The target is a blue (type 1) copper domain-containing protein from the Bacteroidota/Chlorobiota group. Everything reported here, structures and outcomes alike, is a computational prediction; no binding has been measured in an assay.

Target sequence: MNKKNRISIVLLMGCLAITSCGKKDAATTEEPTEINETTSDEGHPAAASNVLVITGDDQMQFNTKELRAEAGKPITLTLKHIGKIPKQAMGHNIVILQEGTNEADFAVKAAAAQETDYIPASEKSSIIAHTKLLGGGEQDTIEFTIDKKGTYNFLCSFPGHFAMMKGVLIVE

Starting binder: DDDEDEARLIRIEIKQYLRILRRFIRKYKRKIDSNGGDDEFTDDDREIYRRLRRLYYKYKKYLESN

Structure prediction before any mutation:
């Protein structure tokens, strides 16, 4: 248990918040940003939004471990690969798993599925949705709906990436 | 507890990834050492090589520590 904390000590090196929130309350920008900022103070800065963006980089990281969406409405999820390394060496996808799926077991089977870009055909019933496998500079957008509120695991299925590239989609 | 099983699986996955990294590090090194003899060499190849090496040594060190 404690050994995980020592290993992940370096996790916060590059995530500097960009807080250049305009100090001026002027203009008509209040409608898109001001009210939403107030809501984020309830201990969870990210509000549920069914238009989601997540990035993967050349450091084998998603930019977040948590996504939130509203149940019963279409979710539009965009993965952007913001690195330079090509797909064959630093491929990224995002795979949304059904509740109760053993994600480590899934990742092992996925790693053997090179012919299908690491989407194992035997596990298709465990997948709610997945993007294409991306190389640096690419992006893909998928649309799916989850009706049942809950917590759904997501991961990158490229061999060896699951360890660092996983998180949860909270459907509320 | 699943934390120790997860740590074991992470080591297995990192070993798999190190094999991929090593293969591509060799590929890009040959391309750089040949100065792009087949005319596919770019400045991006040097940057990719550097990123692959940084990842390799980072995760190799992780395995030695765990």
């Amino acid at each position: 248990m404690n050994k995980k904390n020592r290993i992940s000590i370096v996790l916060l090196m590059g995530c500097l918040a960009i807080t250049s929130c305009g100090k001026k309350d002027a203009a008509t920008t209040e409608e898109p940003t001001e009210i939403n900022e107030t809501t984020s103070d309830e201990g969870h800065p990210a509000a549920a939004s069914n238009v989601l963006v997540i990035t993967g980089d050349d450091q084998m990281q998603f930019n977040t471990k948590e996504l939130r969406a509203e149940a019963g409405k279409p979710i539009t999820l965009t993965l952007k690969h913001i690195g330079k390394i090509p797909k064959q060496a630093m491929g990224h996808n995002i795979v949304i798993l059904q509740e109760g799926t053993n994600e480590a077991d899934f990742a092992v089977k996925a790693a053997a599925a090179q012919e299908t870009d690491y989407i194992p055909a035997s596990e298709k019933s465990s997948i709610i949705a997945h993007t294409k496998l991306l190389g640096g500079g690419e992006q893909d957008t998928i649309e799916f709906t989850i009706d049942k509120k809950g917590t759904y695991n997501f991961l990158c299925s490229f061999p060896g990436h699951f360890a660092m590239m996983k998180g949860v989609l909270i459907v509320e | 507890d699943d934390d120790e099983d997860e740590a074991r699986l992470i080591r297995i996955e990192i070993k798999q990834y190190l094999r991929i990294l090593r293969r591509f590090i060799r590929k890009y090194k040959r391309k750089i050492d040949s100065n792009g003899g087949d005319d596919e060499f770019t400045d991006d190849d040097r940057e990719i090589y550097r990123r692959l090496r940084r990842l390799y040594y980072k995760y190799k060190k992780y395995l030695e520590s765990n």

## Trial 1: E13Y

The parent is the starting design, and the mutation is E13Y, in the binder's helix 1. Predicted affinity is about the same, so the parent stays. E13 packs against the target's G160 and F162. Y13 keeps both, adds A107 and V108, and its side chain hydrogen-bonds to the backbone of A104. However, the binder shifts in its modelled pose and L9 loses its packing on A104, which may offset the gains.

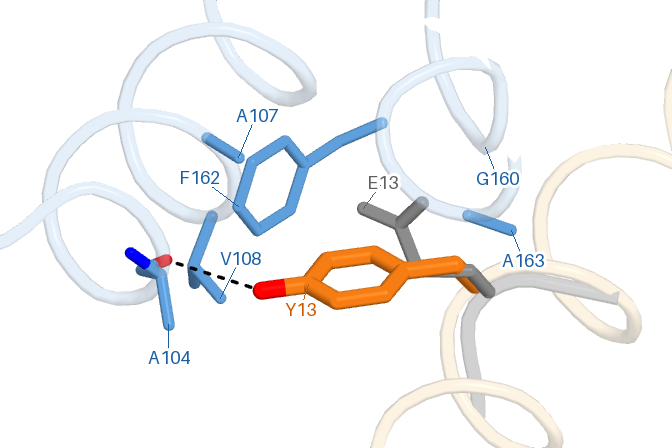
E13Y beside the target's A104, A107, V108, G160, F162 and A163, with the old side chain in gray, the new one in orange and the target's residues in blue. Throughout, dashed lines are the polar contacts of just the one model drawn; the discussion ignores those that don't recur across predictions.

## Trial 2: Y17L, E47K, Y59W and N66S

Four mutations arrive together: Y17L in helix 1, E47K and Y59W in helix 2, and N66S in the end loop. Predicted affinity is essentially unchanged, and the parent is kept. Y17 packs on the target's M60, F158, G160 and H161 and hydrogen-bonds to the backbone of A89; L17 keeps only M60. W59 still covers M60 and M164, as Y59 does. Salt bridges from the binder's E6 to K166 and D44 to K84 also disappear. The contacts don't explain why so many losses cost so little.

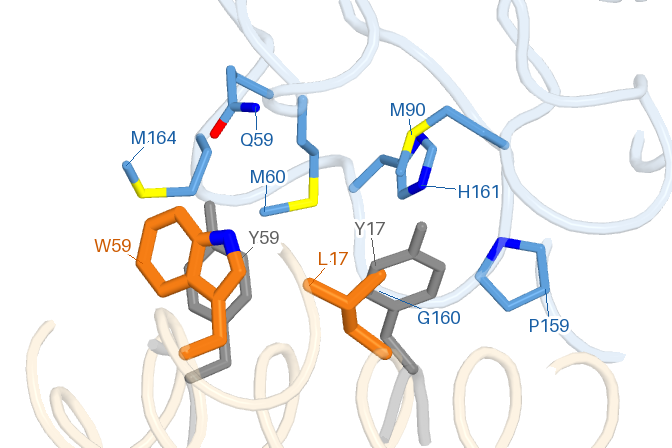
Y17L and Y59W near the target's Q59, M60, M90, P159, G160, H161 and M164.

## Trial 3: Y17W

Y17W, tried alone, is predicted to bind more tightly than the starting design, and it becomes the new parent. W17 keeps the tyrosine's contacts with the target's M60, F158 and H161 and its side-chain hydrogen bond to the backbone of A89. It gives up G160 but reaches M90. Nearby, the binder's E13 now hydrogen-bonds to the backbones of V108 and G160. A likely reason for the gain is that tryptophan offers a larger aromatic surface while still having a polar group for the hydrogen bond.

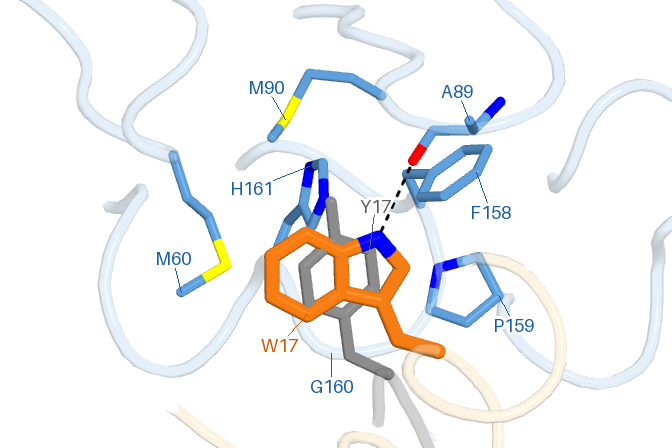
Y17W among the target's M60, A89, M90, F158, P159, G160 and H161.

## Trial 4: D1S, L9K, E13L and D44R

This set combines D1S in the binder's first loop, L9K and E13L in helix 1, and D44R in helix 2. Together they are predicted to strengthen binding, and all four are carried forward in the new parent. K9 holds V108, regains A104 and forms a salt bridge with the target's D105, a natural match of opposite charges. L13 gives up E13's hydrogen bonds to pack on A107 and V108. D44 loses its salt bridge with K84, and R44 hardly meets that lysine; S1, like D1, touches nothing. The new salt bridge and the greasier position 13 are plausible sources of the gain, but the set cannot be split.

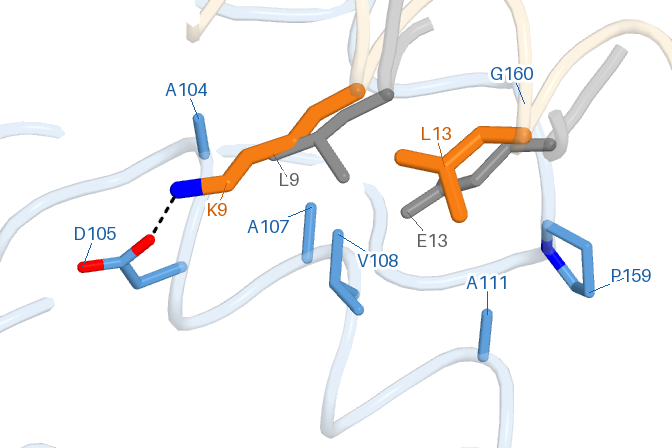
L9K and E13L against the target's A104, D105, A107, V108, A111, P159 and G160.

## Trial 5: F24W

F24W, in helix 1, leaves predicted affinity about where it was, so the parent remains. Both F24 and W24 pack on the target's Q88 and A89. The extra aromatic bulk finds no new partner, which probably explains the flat result.

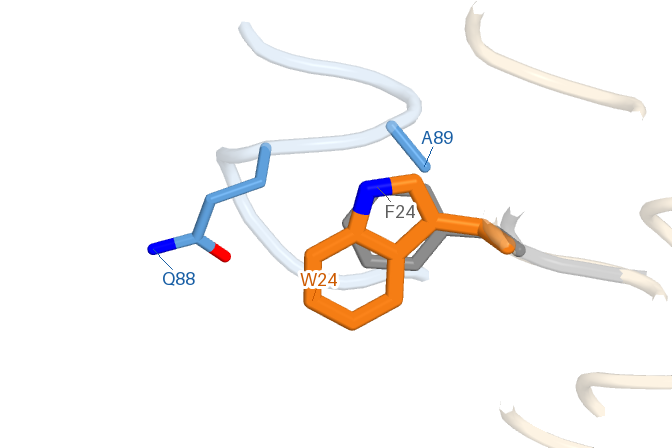
F24W beside the target's Q88 and A89.

## Trial 6: I32L

I32L lies toward the end of helix 1, and its predicted effect is negligible; the parent is retained. Neither side chain has a steady contact with the target. Swapping two similar greasy residues away from the interface would be expected to matter little.

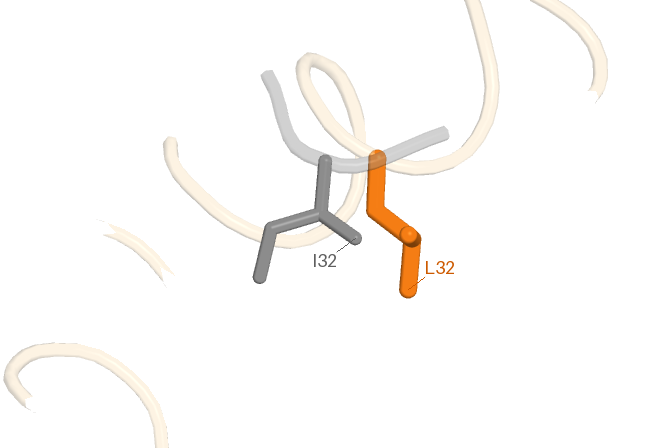
I32L, with no target residue close enough to be drawn.

## Trial 7: L13Q, Q16I, W17F and F24Y

Four helix 1 mutations come at once: L13Q, Q16I, W17F and F24Y. The set is predicted to bind far more weakly, and the parent stands. Q13 trades L13's packing on the target's A107 and V108 for contact with G160. I16 loses Q16's hydrogen bond to the backbone of A111, and F17 loses both F158 and the hydrogen bond to the backbone of A89. Y24 keeps its neighbors. The losses at 13, 16 and 17 probably add up, though their shares are unknown.

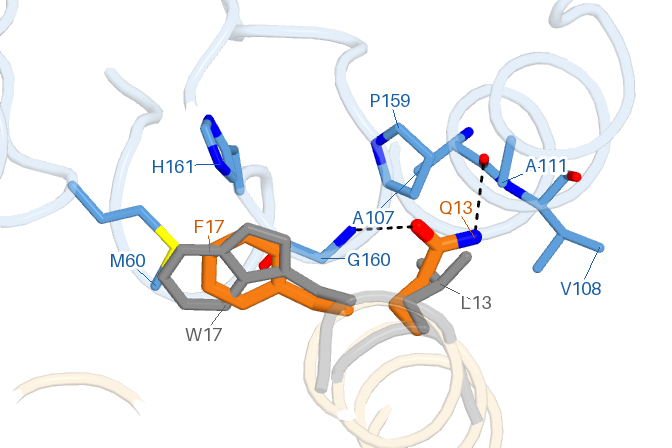
L13Q and W17F near the target's M60, A107, V108, A111, P159, G160 and H161.

## Trial 8: R19K

R19K sits on helix 1, and predicted affinity barely moves; the parent is unchanged. Neither residue steadily contacts the target. The mutation also preserves the positive charge, so a flat result is unsurprising.

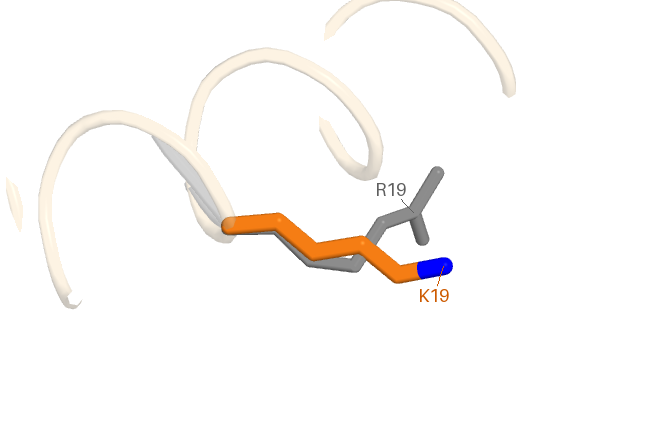
R19K, with no target residue near enough to be drawn.

## Trial 9: L55H

L55H, a single mutation in helix 2, is predicted to weaken binding, and the parent is kept. H55 still packs on the target's Q59 and M90, and its side chain even gains a hydrogen bond to the backbone of D58. The likely cost is polarity: histidine is less suited than leucine to a greasy contact with M90.

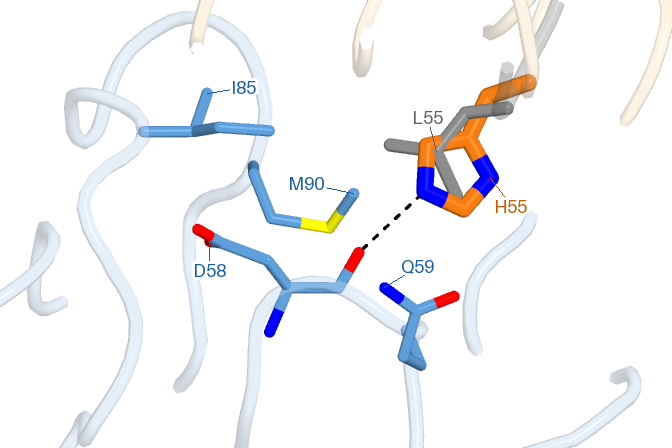
L55H around the target's D58, Q59, I85 and M90.

## Trial 10: L13R, L21Y, Y28E and L55N

L13R, L21Y and Y28E change helix 1, while L55N changes helix 2. Predicted affinity falls sharply, and the parent survives. The model cannot place this variant reliably on the target, so its new contacts can't be read. In the parent, L13 packs on A107 and V108, and L55 on Q59 and M90; L21 and Y28 make only marginal contact. Putting a charge at 13 and a polar group at 55 plausibly hurts, but the set hides each share.

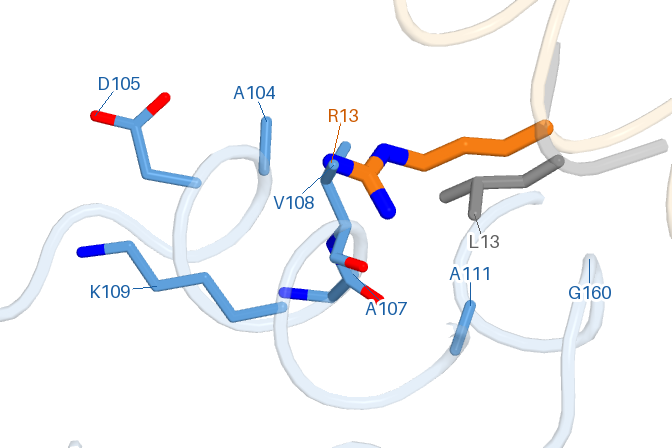
L13R laid onto the earlier design's pose, with the target's A104, D105, A107, V108, K109, A111 and G160.

## Trial 11: A7R

A7R places a large, charged side chain on helix 1. The computed affinity is nearly identical, and the parent stays in place. Neither A7 nor R7 has a steady contact with the target, so the position appears to tolerate the change because it lies outside the interface.

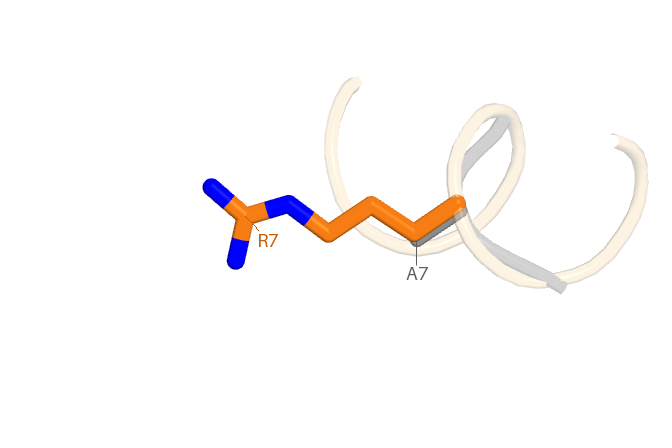
A7R, with no target residue within drawing distance.

## Trial 12: F24Y

F24Y, now on its own, has little effect on predicted affinity, leaving the parent as it was. Y24 packs on the target's Q88 and A89 just as F24 does. Keeping the aromatic ring is probably enough here; the added hydroxyl gains no recorded contact.

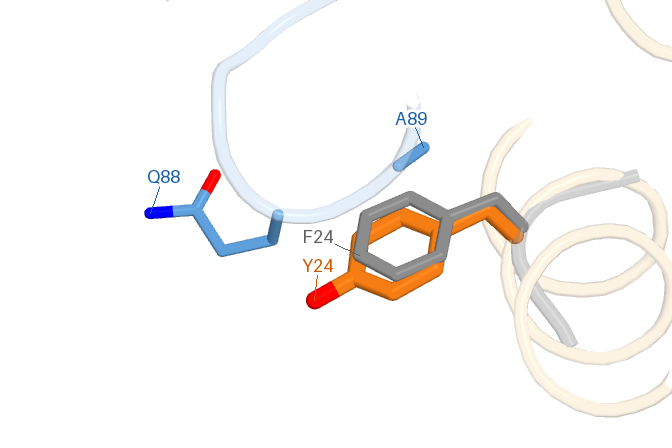
F24Y against the target's Q88 and A89.

## Trial 13: E6V, F24Q, L55Y and Y59S

E6V and F24Q alter helix 1; L55Y and Y59S alter helix 2. The combination is predicted to bind much more weakly, so the parent holds. V6 cannot keep E6's salt bridge with the target's K166 and also loses F162. Y55 gives up M90, though its side chain hydrogen-bonds to the backbone of Q59. S59 loses both M60 and M164, as expected for a side chain too small to replace tyrosine. Q24 keeps F24's contacts. No single mutation can be blamed.

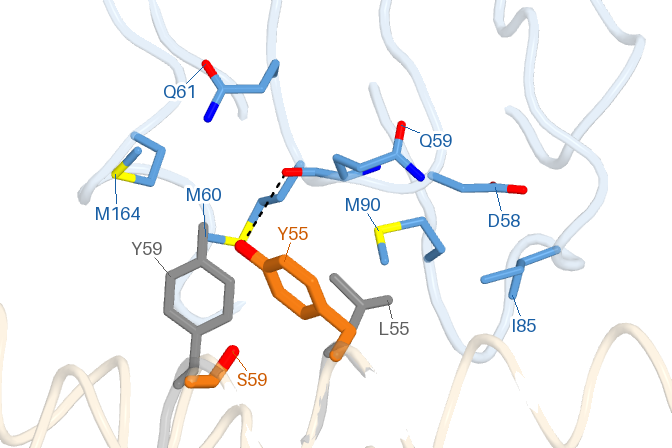
L55Y and Y59S near the target's D58, Q59, M60, Q61, I85, M90 and M164.

## Trial 14: L13I, W17F, L55F and Y59S

This set pairs L13I and W17F in helix 1 with L55F and Y59S in helix 2. It is predicted to weaken binding, and the parent remains. I13 still packs on the target, at V108, A111 and G160, and F55 adds M60 to L55's contacts. But F17, lacking a polar group on its ring, loses the hydrogen bond to the backbone of A89, and S59 again touches nothing. Those two losses are the likeliest contributors.

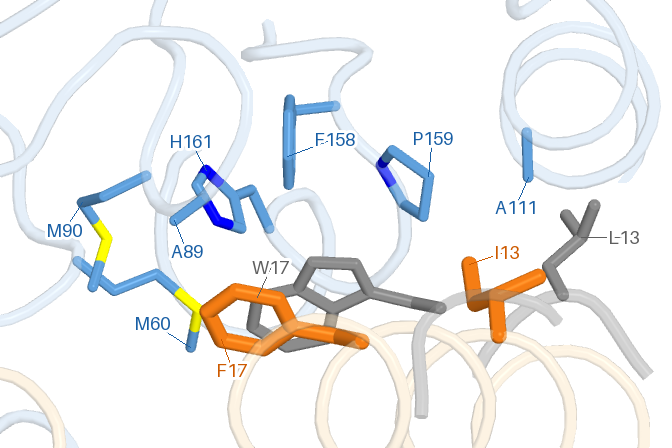
L13I and W17F among the target's M60, A89, M90, A111, F158, P159 and H161.

## Trial 15: K9L, Q16R, L55K and Y62H

K9L and Q16R are in helix 1, L55K and Y62H in helix 2. Predicted affinity is much lower, and the parent is kept. L9 still packs on the target's A104 and V108 but cannot form the salt bridge with D105. R16 retains the hydrogen bond to the backbone of A111. K55 hydrogen-bonds to Q59 but leaves M90, while H62 loses Y62's contact with M164. Lost charge pairing and lost greasy packing both fit the drop.

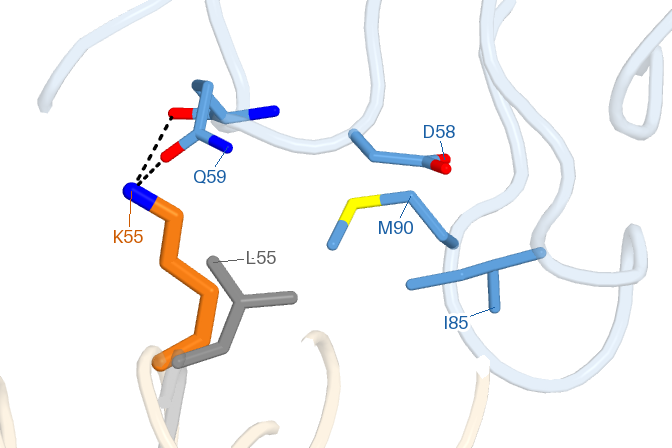
L55K beside the target's D58, Q59, I85 and M90.

## Trial 16: L18V

L18V trims a helix 1 side chain, with almost no change in predicted affinity; the parent continues. Neither L18 nor V18 steadily meets the target. Elsewhere, the binder's I14 gains G160 while L55 loses Q59, small shifts that leave the total level.

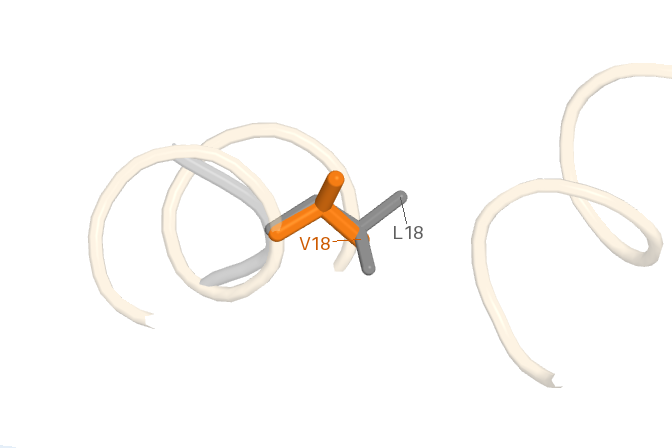
L18V, with no target residue close enough to show.

## Trial 17: E6S, R44L, I48N and Y59F

E6S changes helix 1, and R44L, I48N and Y59F change helix 2. Together they are predicted to bind more weakly, and the parent is retained. S6 loses the salt bridge with the target's K166. L44 gains packing on K84, but N48 exchanges I48's contacts with K84 and P86 for I85, and F59 keeps M60 while losing M164. The shorter, uncharged S6 and the polar N48 are plausible weak points, not proven ones.

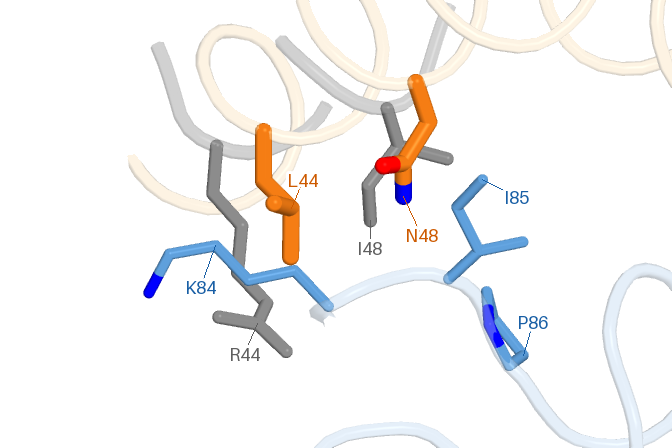
R44L and I48N around the target's K84, I85 and P86.

## Trial 18: L13R, Q16L, L21I and F24Y

All four mutations, L13R, Q16L, L21I and F24Y, fall in helix 1. Binding is predicted to be far weaker, and the parent stays. Once more the model finds no reliable placement, so contacts cannot be compared. L13R may matter most, since it sets a charge where L13 packs on the target's A107 and V108; Q16L also removes the group that hydrogen-bonds to the backbone of A111.

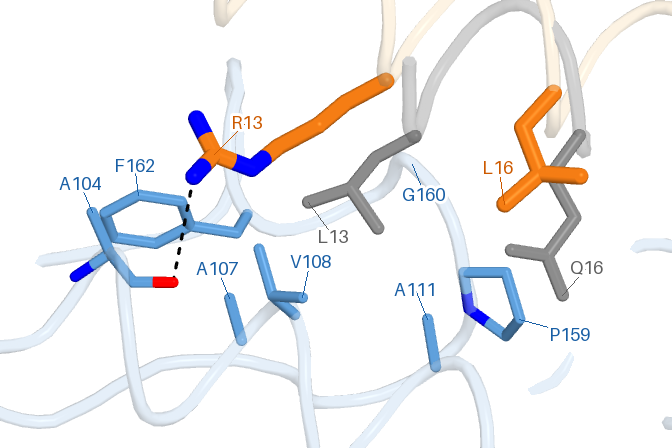
L13R and Q16L near the target's A104, A107, V108, A111, P159, G160 and F162.

## Trial 19: I14R

I14R, a lone helix 1 mutation, is predicted to lower affinity, so the parent is unchanged. I14 packs on the target's A163; R14 has no steady contact. W17 also loses its hydrogen bond to the backbone of A89. A long, charged side chain is probably a poor substitute for isoleucine beside a small, greasy alanine.

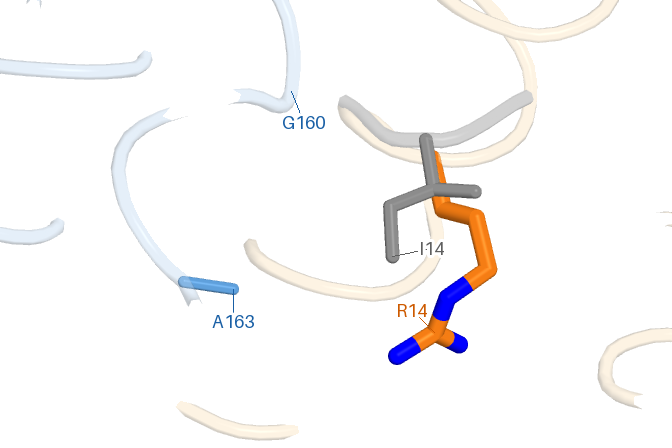
I14R beside the target's G160 and A163.

## The best design

The best design is the one from trial 4, carrying D1S, L9K, E13L, Y17W and D44R. Its predicted affinity is far higher than the starting design's, and its interface is modelled with confidence.

Final binder: SDDEDEARKIRILIKQWLRILRRFIRKYKRKIDSNGGDDEFTDRDREIYRRLRRLYYKYKKYLESN

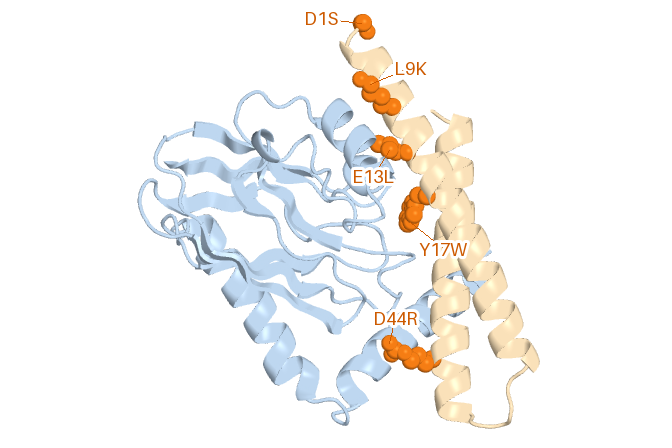
The whole final complex, with the target in pale blue, the binder in pale orange and the side chains that differ from the start as orange spheres.

## What this target wants from a binder

The predictions favor a helix 1 that lays greasy and aromatic side chains along the target, with charges only where they find partners. Position 17 gives the clearest lesson: tryptophan alone improves on tyrosine, packing around M60, M90, F158 and H161 while hydrogen-bonding to the backbone of A89. Both sets with phenylalanine there do worse, though always in company.

At 13, leucine suits A107 and V108, and both sets with arginine fare very badly. At 14, keep isoleucine against A163; arginine alone is predicted to hurt. At 24, any of the three aromatics serves Q88 and A89. At 9, lysine can pair with D105, and at 6, glutamate can pair with K166, but the evidence for both comes from combined mutations, and trial 2 loses the K166 bridge without a predicted penalty.

In helix 2, leucine at 55 is the best choice tried against Q59 and M90; histidine alone weakens predicted binding. A large aromatic at 59 covers M60 and M164, and serine there appears only in weaker sets. Isoleucine at 48 suits K84 and P86, with asparagine doubtful for the same reason.

Avoid unpaired charge or added polarity in the greasy contacts, and expect little from positions such as 7, 18, 19 and 32, which don't steadily touch the target.